The surface this nanobody covers, on an arachnid NIPSNAP domain-containing protein, is assembled from distant parts of the chain: one face of a helix, a few strand residues and several loops, including one near the C terminus. All structures and outcomes here are computed, from an assessment of the predicted interface, rather than measured.

Target sequence: MFTYLCAGYIGVLFRRQGHIGLRAALISDRKFTIPPLNTPSRDSSIDRLHLSKEPQKIYEIRTYSVRPKYFKEYVRHTEDHFHLRIRHSKLFGFWTTELGALNQVIHIWEYDSHDHRAKVRQALANDKEWQENYITKVSPMYINQTNATMTLLPWSIITLPSKSGLYELQIFNMNSHTDIWDGRLKAAMELSSLKLKSSNSLLVACFTSIFGPHNTVYALWQHDSFDKFAFGKLQLLNEPDRSTLHAFYHEVLTGYSKGLNPHKASPLQ

Starting nanobody: QLQLVESGGGLVQAGGSMRLSCAASRNIKYYYMGWHRQAPGKQRELVAKIQNRYIYYADSVKGRFTISRDNTKNTVYLQMNSLKVEDTAVYYCAADLFGEYGPYWGQGTQVTVSS

Predicted complex (target, then binder):
């Protein structure tokens, strides 16, 4: 896939986007208007009755960098005690990094709202068993921890894999043209899903940030193997219709991929 | 819509055993499946929950109750041993999944433990 097969492709995209992005940034600087990123009713394809009845779920992605000497111990402590956390809210997925980052753990949580998340965090702070058996033990093992909250893009659904596999988290920082990049992202993800089907690659979900880095997309894929994923990406380089992917990449400021192994606690295996 | 049907409740003597079943109308592989109970005059409380390989038990039932599931039958079980009078309640099966507006509840099954 042009998105993340090699640093050269990302470098080429940044040269093109850097040139085009500089012109777009200069235009934005003169007449800057922040478009509403999460205005749900702008797209006529959205069912107004469906959106008006149910509040949109939010997701939190958490990334932990763990000291290398503690990484194996951290993973084991988590395996033994993470039931103490899962009883408080819904775990979407839990992974260790294998490619693109080392000694990191990533998990995604679902909440009904930011207010619901706040109540869960308060309950965790008061949960002595969680604090004493897990947090106290693992906190010295961290180098760094970060989070972001995010929502599914309006066109995205959650597609549950039928088989176990390996995962890829794609992270794109998008140009701030709201209507342009979302439609181009959608088209690129649909084309990639179609063309990578023969490699058994599945787009699980596609999110956009609320708190954290602005204009950021998190696309989660499952693959049979990293090699089959890499081969499928090379096939996309030979795609005769390049206009869809090129239109998307003109909107990407930076792009990154992490290859992930599911942790035993993960519902997504 | 996911439907849940509990069975296996009834009358049992203190110290006895009972197994509850919860049949789901579709695949439960990814669901958080659980048992809750509600004693007369009390609020509904979580008893046990299973998701993937992780299992949670309330302190009041640890060591006596065992939750399990059979994904080929779309069924969740609660094995209750060493039953006490205070275990008397209506037991509800619940199913919850990320990306859905839940939880889904069964109709409940009465468990009565006599002294």
């Amino acid at each position: 896939m042009f998105t993340y097969l090699c640093a050269g492709y990302i470098g080429v995209l940044f040269r093109r986007q850097g040139h085009i992005g500089l012109r777009a940034a200069l235009i934005s600087d003169r007449k800057f208007t922040i478009p509403p990123l999460n205005t749900p009713s702008r797209d006529s394809s959205i069912d107004r009755l469906h959106l008006s009845k149910e509040p949109q779920k939010i997701y939190e992605i958490r990334t932990y960098s763990v000291r290398p000497k503690y990484f194996k111990e951290y993973v084991r402590h988590t395996e033994d005690h993470f039931h103490l956390r899962i009883r408080h809210s819904k775990l979407f997925g839990f992974w260790t990094t294998e490619l693109g980052a080392l000694n990191q753990v990533i998990h995604i949580w679902e909440y009904d709202s930011h207010d619901h998340r706040a109540k869960v965090r308060q309950a965790l702070a008061n949960d002595k068993e969680w604090q004493e058996n897990y947090i106290t033990k693992v906190s010295p093992m961290y180098i760094n921890q970060t989070n972001a909250t995010m929502t599914l893009l309006p066109w995205s659904i959650i597609t549950l894999p039928s088989k176990s596999g390996l995962y890829e988290l794609q992270i794109f920082n998008m140009n701030s043209h709201t209507d342009i990049w979302d439609g181009r992202l959608k088209a690129a993800m649909e084309l990639s899903s179609l063309k990578l089907k023969s490699s058994n690659s599945l787009l699980v979900a596609c999110f956009t940030s609320i708190f954290g880095p602005h204009n950021t997309v998190y696309a989660l894929w499952q693959h049979d193997s990293f090699d089959k994923f890499a081969f499928g990406k090379l096939q996309l380089l030979n795609e005769p219709d390049r206009s869809t992917l090129h239109a998307f990449y003109h909107e990407v400021l930076t792009g990154y991929s992490k290859g992930l192994n599911p942790h035993k606690a993960s519902p997504l295996q | 819509q996911l439907q849940l049907v509990e069975s296996g409740g009834g009358l049992v003597q203190a110290g006895g055993s009972m197994r509850l079943s919860c049949a789901a109308s579709r695949n439960i592989k990814y669901y958080y499946m659980g048992w809750h109970r509600q004693a007369p005059g009390k609020q509904r409380e979580l008893v046990a929950k299973i998701q993937n390989r992780y299992i949670y038990y309330a302190d009041s039932v640890k060591g006596r109750f065992t939750i399990s599931r059979d994904n080929t039958k779309n069924t969740v079980y609660l094995q209750m041993n060493s039953l006490k009078v205070e275990d008397t309640a209506v037991y509800y099966c619940a199913a919850d999944l990320f990306g859905e507006y839940g939880p889904y509840w069964g109709q409940g099954t009465q468990v009565t433990v006599s002294s």

Numbering is sequential along each chain and follows no antibody scheme. Each step makes a substitution in the baseline, the best design up to that point.

## Step 1: Tyr32 in CDR1

Changing tyrosine 32 to leucine is likely, relative to the baseline, to be very detrimental to binding. The tyrosine lies against the target's Ile86 and Lys90 and hydrogen bonds to the backbone of its Leu91. Leucine is shorter and has no hydroxyl, which may be too much to lose in this particular design. The variant cannot be placed reliably and is dropped.

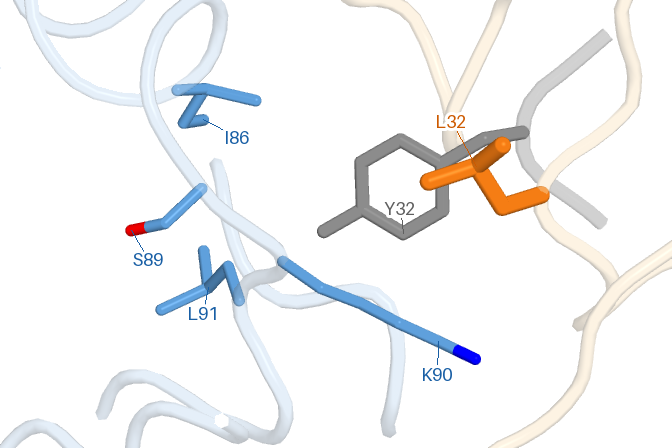
Tyrosine 32 (gray) to leucine (orange), with the target's Ile86, Lys90 and Leu91 in blue. Only one of the repeated predictions is pictured each time, with dashes for its possible hydrogen bonds; some don't hold up in repeat predictions, and the text doesn't count them.

## Step 2: Tyr56 in CDR2

With tyrosine 56 changed to phenylalanine, predicted affinity moves upward. Both rings rest on the target's Arg87, so the hydroxyl seems dispensable. Elsewhere, binder Phe98 trades the target's Ile158 for its Leu91, and hydrogen bonds to target Glu79 and Lys90 disappear. These contacts do not clearly explain the gain. Phe56 joins the baseline.

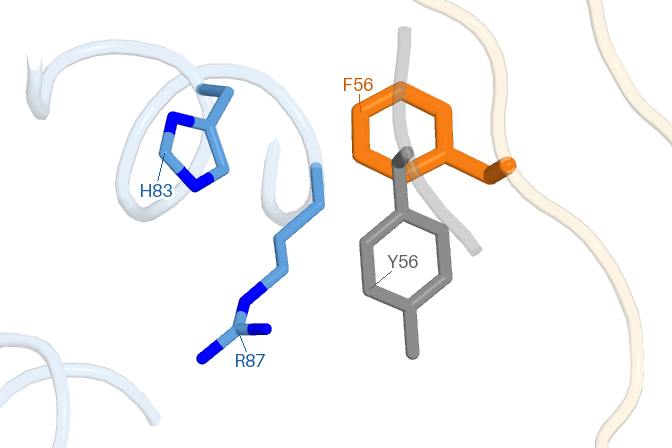
Tyrosine 56 to phenylalanine, beside the target's His83 and Arg87.

## Step 3: Tyr101 in CDR3

For tyrosine 101 to tryptophan, the prediction is sharply reduced binding. The tyrosine touches the target's Pro55 and Lys57 and hydrogen bonds to the proline's backbone. Tryptophan yields no dependable complex, perhaps because the broad indole fits poorly against that loop, and is not kept.

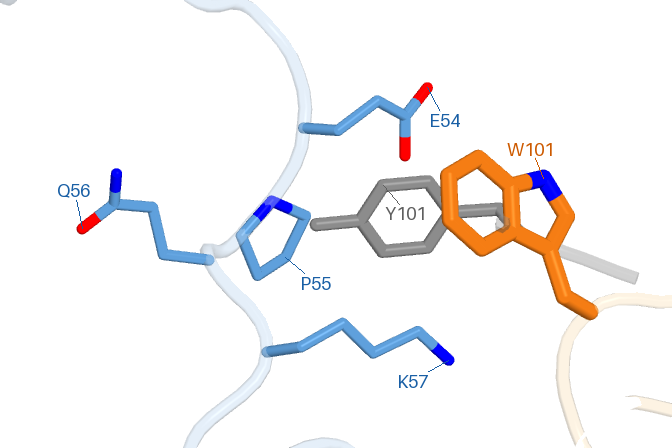
Tyrosine 101 to tryptophan, superposed on the earlier pose, near the target's Glu54, Pro55 and Lys57.

## Step 4: Asp96 in CDR3

Aspartate 96 to isoleucine takes modelled binding far below the baseline. The aspartate forms a salt bridge with the target's Lys90, which a hydrocarbon side chain cannot do. No convincing bound arrangement emerges, suggesting that this charge pair anchors CDR3. Asp96 stays.

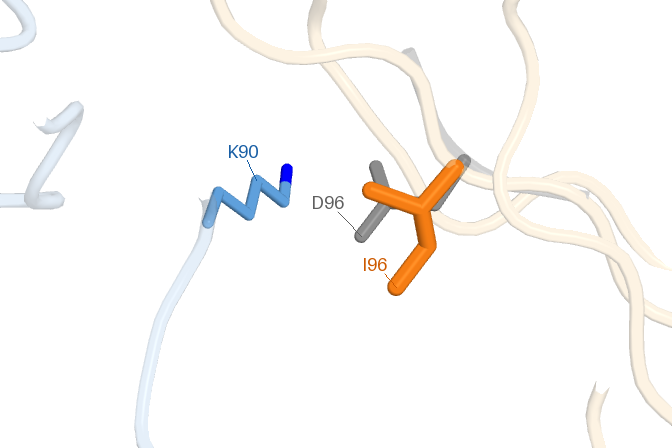
Aspartate 96 to isoleucine, superposed on the earlier pose, with the target's Lys90.

## Step 5: Glu100 in CDR3

Glutamate 100 to aspartate is expected to harm binding severely. The glutamate hydrogen bonds to the target's Lys57 through its own backbone, and aspartate keeps both backbone and charge, yet the variant's placement becomes uncertain. The contacts do not account for this, though aspartate may favor a different loop conformation. Glu100 is retained.

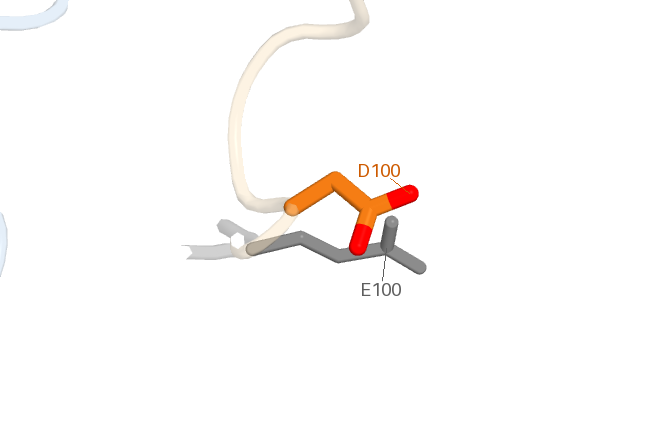
Glutamate 100 to aspartate, with no target residue near enough to draw.

## Step 6: Phe98 in CDR3

When phenylalanine 98 changes to leucine, computed affinity falls. The ring spans the target's Leu91, Phe92, Glu110 and Pro267, whereas leucine reaches only Lys90 and Phe92. Binder Tyr101 also stops packing against target Pro55. Hydrophobicity alone apparently cannot replace a broad, flat ring, and the baseline stands.

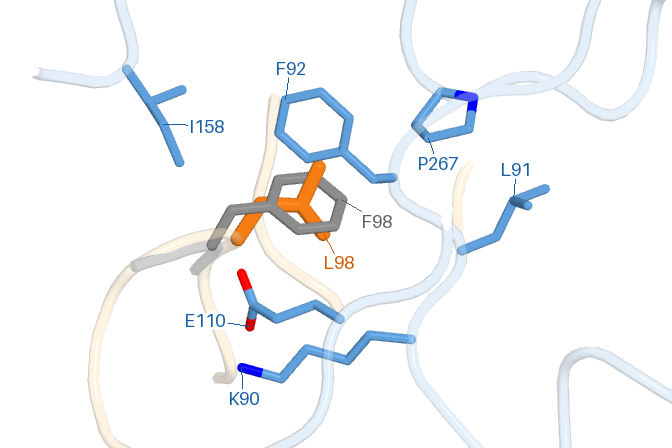
Phenylalanine 98 to leucine, among the target's Lys90, Leu91, Phe92, Glu110 and Pro267.

## Step 7: Phe98 with a beta branch

For phenylalanine 98 to isoleucine, the predicted result is weaker binding. Isoleucine keeps the target's Phe92 and Glu110 and adds Lys90, but lets go of Leu91 and Pro267. Leucine loses those same partners, which points to the ring's reach as its advantage. Phe98 remains.

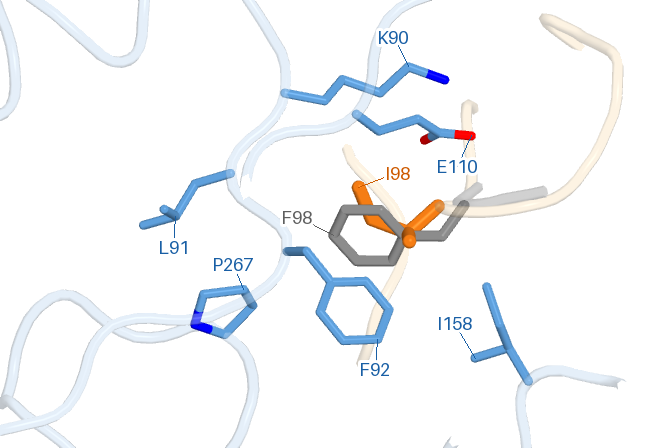
Phenylalanine 98 to isoleucine, among the target's Lys90, Leu91, Phe92, Glu110 and Pro267.

## Step 8: Leu97 in CDR3

Leucine 97 to glycine lifts predicted binding above the baseline. The leucine's contact with target Leu160 goes, but the backbone here now hydrogen bonds to target Lys90, and that of binder Gly99 to target Tyr59. Glycine's freedom plausibly lets the main chain settle more favorably, even though binder Tyr101 leaves the target's Pro55 and Lys57. Gly97 is carried forward.

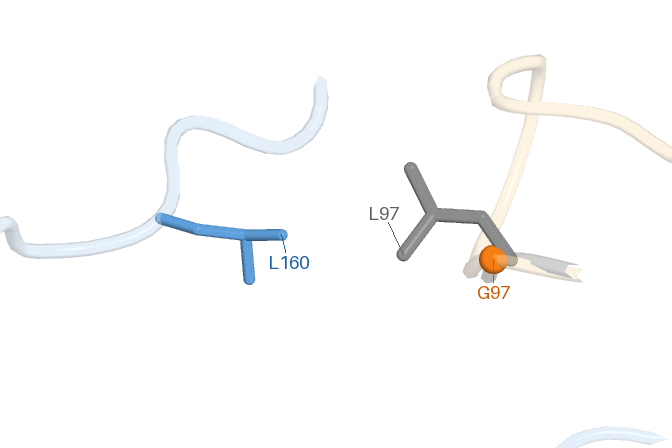
Leucine 97 to glycine, next to the target's Leu160.

## Step 9: Lys49 in CDR2

Lysine 49 to glutamate is likely to be about neutral for binding. The lysine only grazes the target's Arg87, and the glutamate finds no lasting partner, although the nanobody sits differently on the target. Such a marginal position probably cares little about charge. The baseline keeps Lys49.

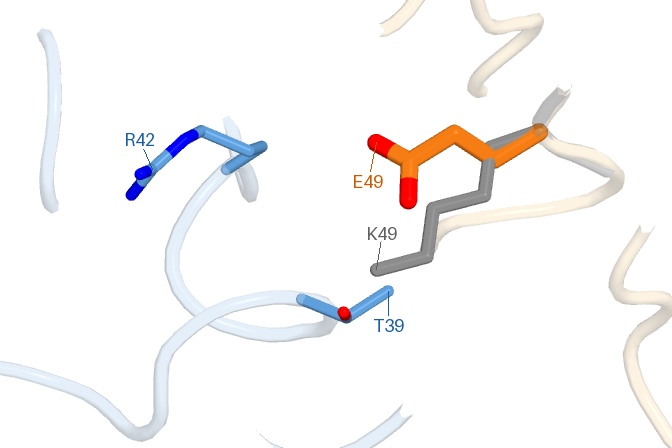
Lysine 49 to glutamate, with the earlier binder superposed on the new pose, near the target's Thr39 and Arg42.

## Step 10: Phe98 with an amide

On changing phenylalanine 98 to asparagine, modelled affinity drops steeply. In this baseline the ring lies against the target's Lys90, Leu91, Phe92 and Glu110. With asparagine there is no trustworthy binding mode, presumably because a small polar amide offers neither the ring's reach nor its nonpolar surface. The substitution is discarded.

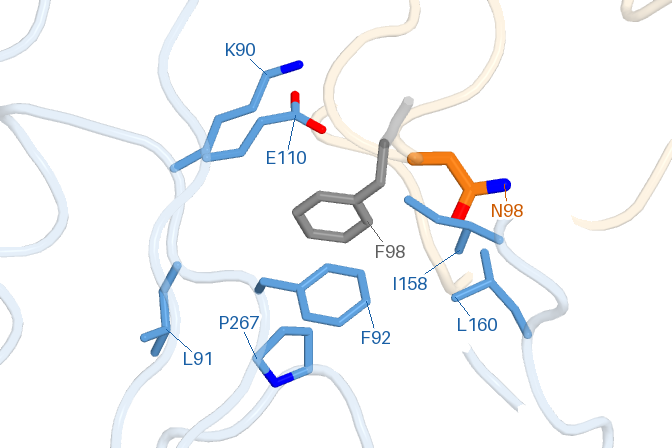
Phenylalanine 98 to asparagine, superposed on the earlier pose, among the target's Lys90, Leu91, Phe92 and Glu110.

## Step 11: Tyr54 in CDR2

For tyrosine 54 to valine, the prediction is reduced binding. Both side chains meet His83 and Ile86 on the target's helix, but only tyrosine extends to Ala265 in its C-terminal loop. Bridging helix and loop seems to need the longer side chain, and Tyr54 stays.

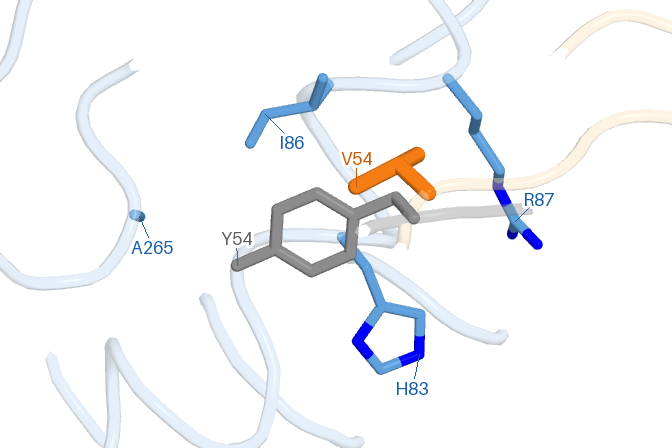
Tyrosine 54 to valine, with the target's His83, Ile86 and Ala265.

## Step 12: Gly99 in CDR3

Glycine 99 to lysine puts computed binding below the baseline. The glycine backbone hydrogen bonds to the target's Tyr59 and Glu110. Lysine keeps the Glu110 bond and touches target Leu152, but the Tyr59 bond goes, as does the packing of binder Asp96 against target Lys90. A side chain here may disturb the loop's close fit. Gly99 is kept.

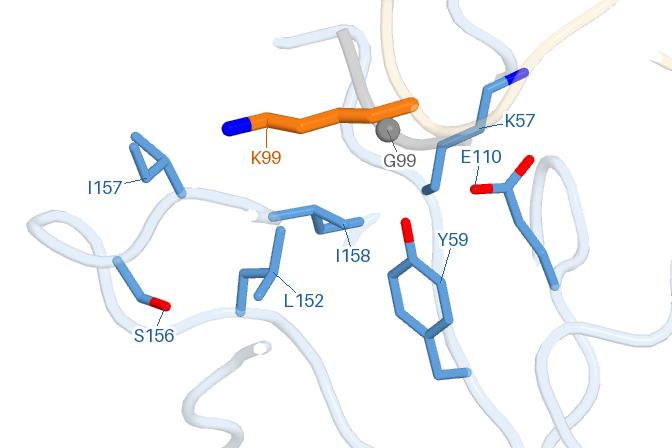
Glycine 99 to lysine, near the target's Tyr59, Glu110 and Leu152.

## Step 13: Gln51 in CDR2

Glutamine 51 to tyrosine is expected to make little difference to binding. The glutamine just brushes the target's Ile86, while tyrosine leans on its Pro267. Rings often stack well on proline, but this one brings no evident net benefit, and the baseline is unchanged.

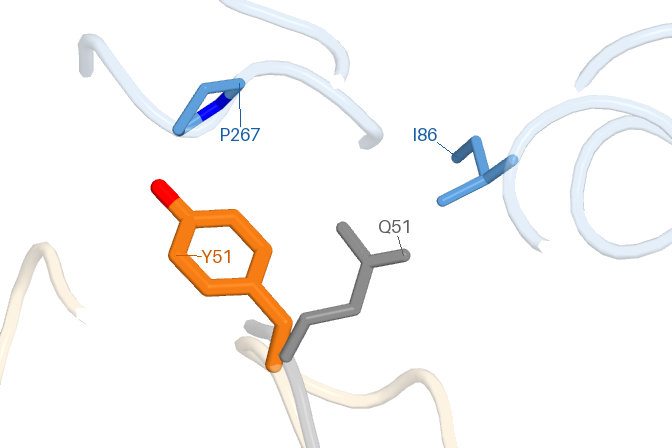
Glutamine 51 to tyrosine, with the target's Ile86 and Pro267.

## Step 14: Tyr101 with a charge

With tyrosine 101 changed to lysine, predicted affinity rises. In this baseline the tyrosine rests on target Ile158 and hydrogen bonds to its backbone. Lysine instead lies along the target's Glu54 and forms a salt bridge with it. Binder Phe56 also picks up target His83, while binder Asp96 and Phe98 lose packing against target Lys90 and Glu110, respectively. The new charge pair probably outweighs those losses. Lys101 enters the baseline.

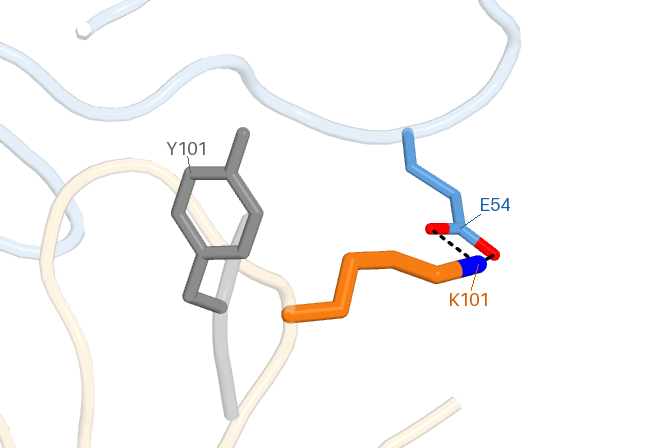
Tyrosine 101 to lysine, with the earlier binder superposed on the new pose, beside the target's Glu54.

## Step 15: Tyr32 revisited

Tyrosine 32 to leucine leaves modelled binding roughly level with the baseline. The tyrosine's contact with target Lys90 and its hydrogen bond to target Leu91 vanish, and leucine makes no persistent contact. Meanwhile binder Phe56 gains target Ile86, and binder Phe98 gains target Leu160. The same substitution is very costly in step 1, so the intervening changes appear to make the interface less dependent on this tyrosine. Tyr32 is retained.

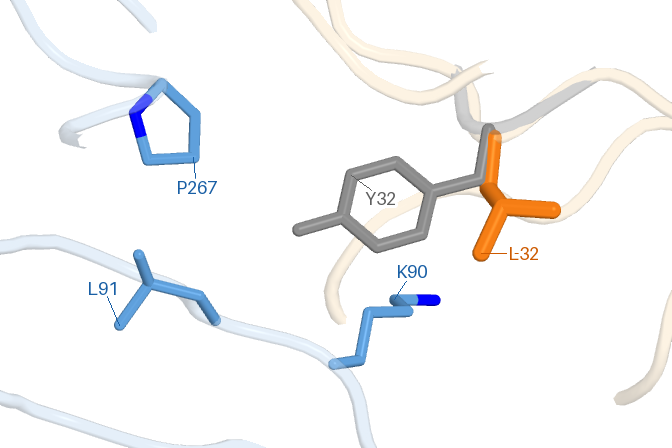
Tyrosine 32 to leucine, near the target's Lys90, Leu91 and Pro267.

## The resulting design

The best design combines tyrosine 56 to phenylalanine, leucine 97 to glycine and tyrosine 101 to lysine. It is predicted to bind far better than the start, with a confidently modelled interface.

Final nanobody: QLQLVESGGGLVQAGGSMRLSCAASRNIKYYYMGWHRQAPGKQRELVAKIQNRYIFYADSVKGRFTISRDNTKNTVYLQMNSLKVEDTAVYYCAADGFGEKGPYWGQGTQVTVSS

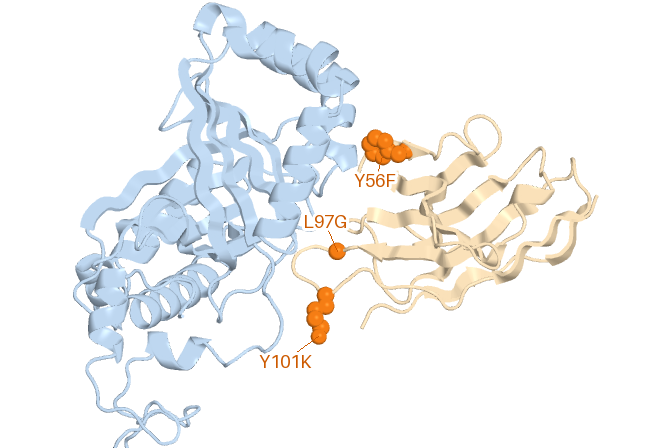
The whole final complex, with the target pale blue, the binder pale orange and the side chains that differ from the start as orange spheres.

## What this target wants

In the binder's CDR3, the predictions favor aspartate at 96 opposite target Lys90, lysine at 101 opposite target Glu54, and phenylalanine at 98 across target Leu91 and Phe92. Glycines at 97 and 99 flank that ring and hydrogen bond through the main chain. In CDR2 they favor aromatic rings against the target's helix, with tyrosine at 54 and phenylalanine at 56. In CDR1, tyrosine is the safer choice at 32, though its importance depends on the rest of the interface.

Binder positions 49 and 51 tolerate the substitutions tried. The predictions argue against aliphatic residues at 98, valine at 54 and lysine at 99, and most strongly against isoleucine at 96, asparagine at 98, aspartate at 100 and tryptophan at 101.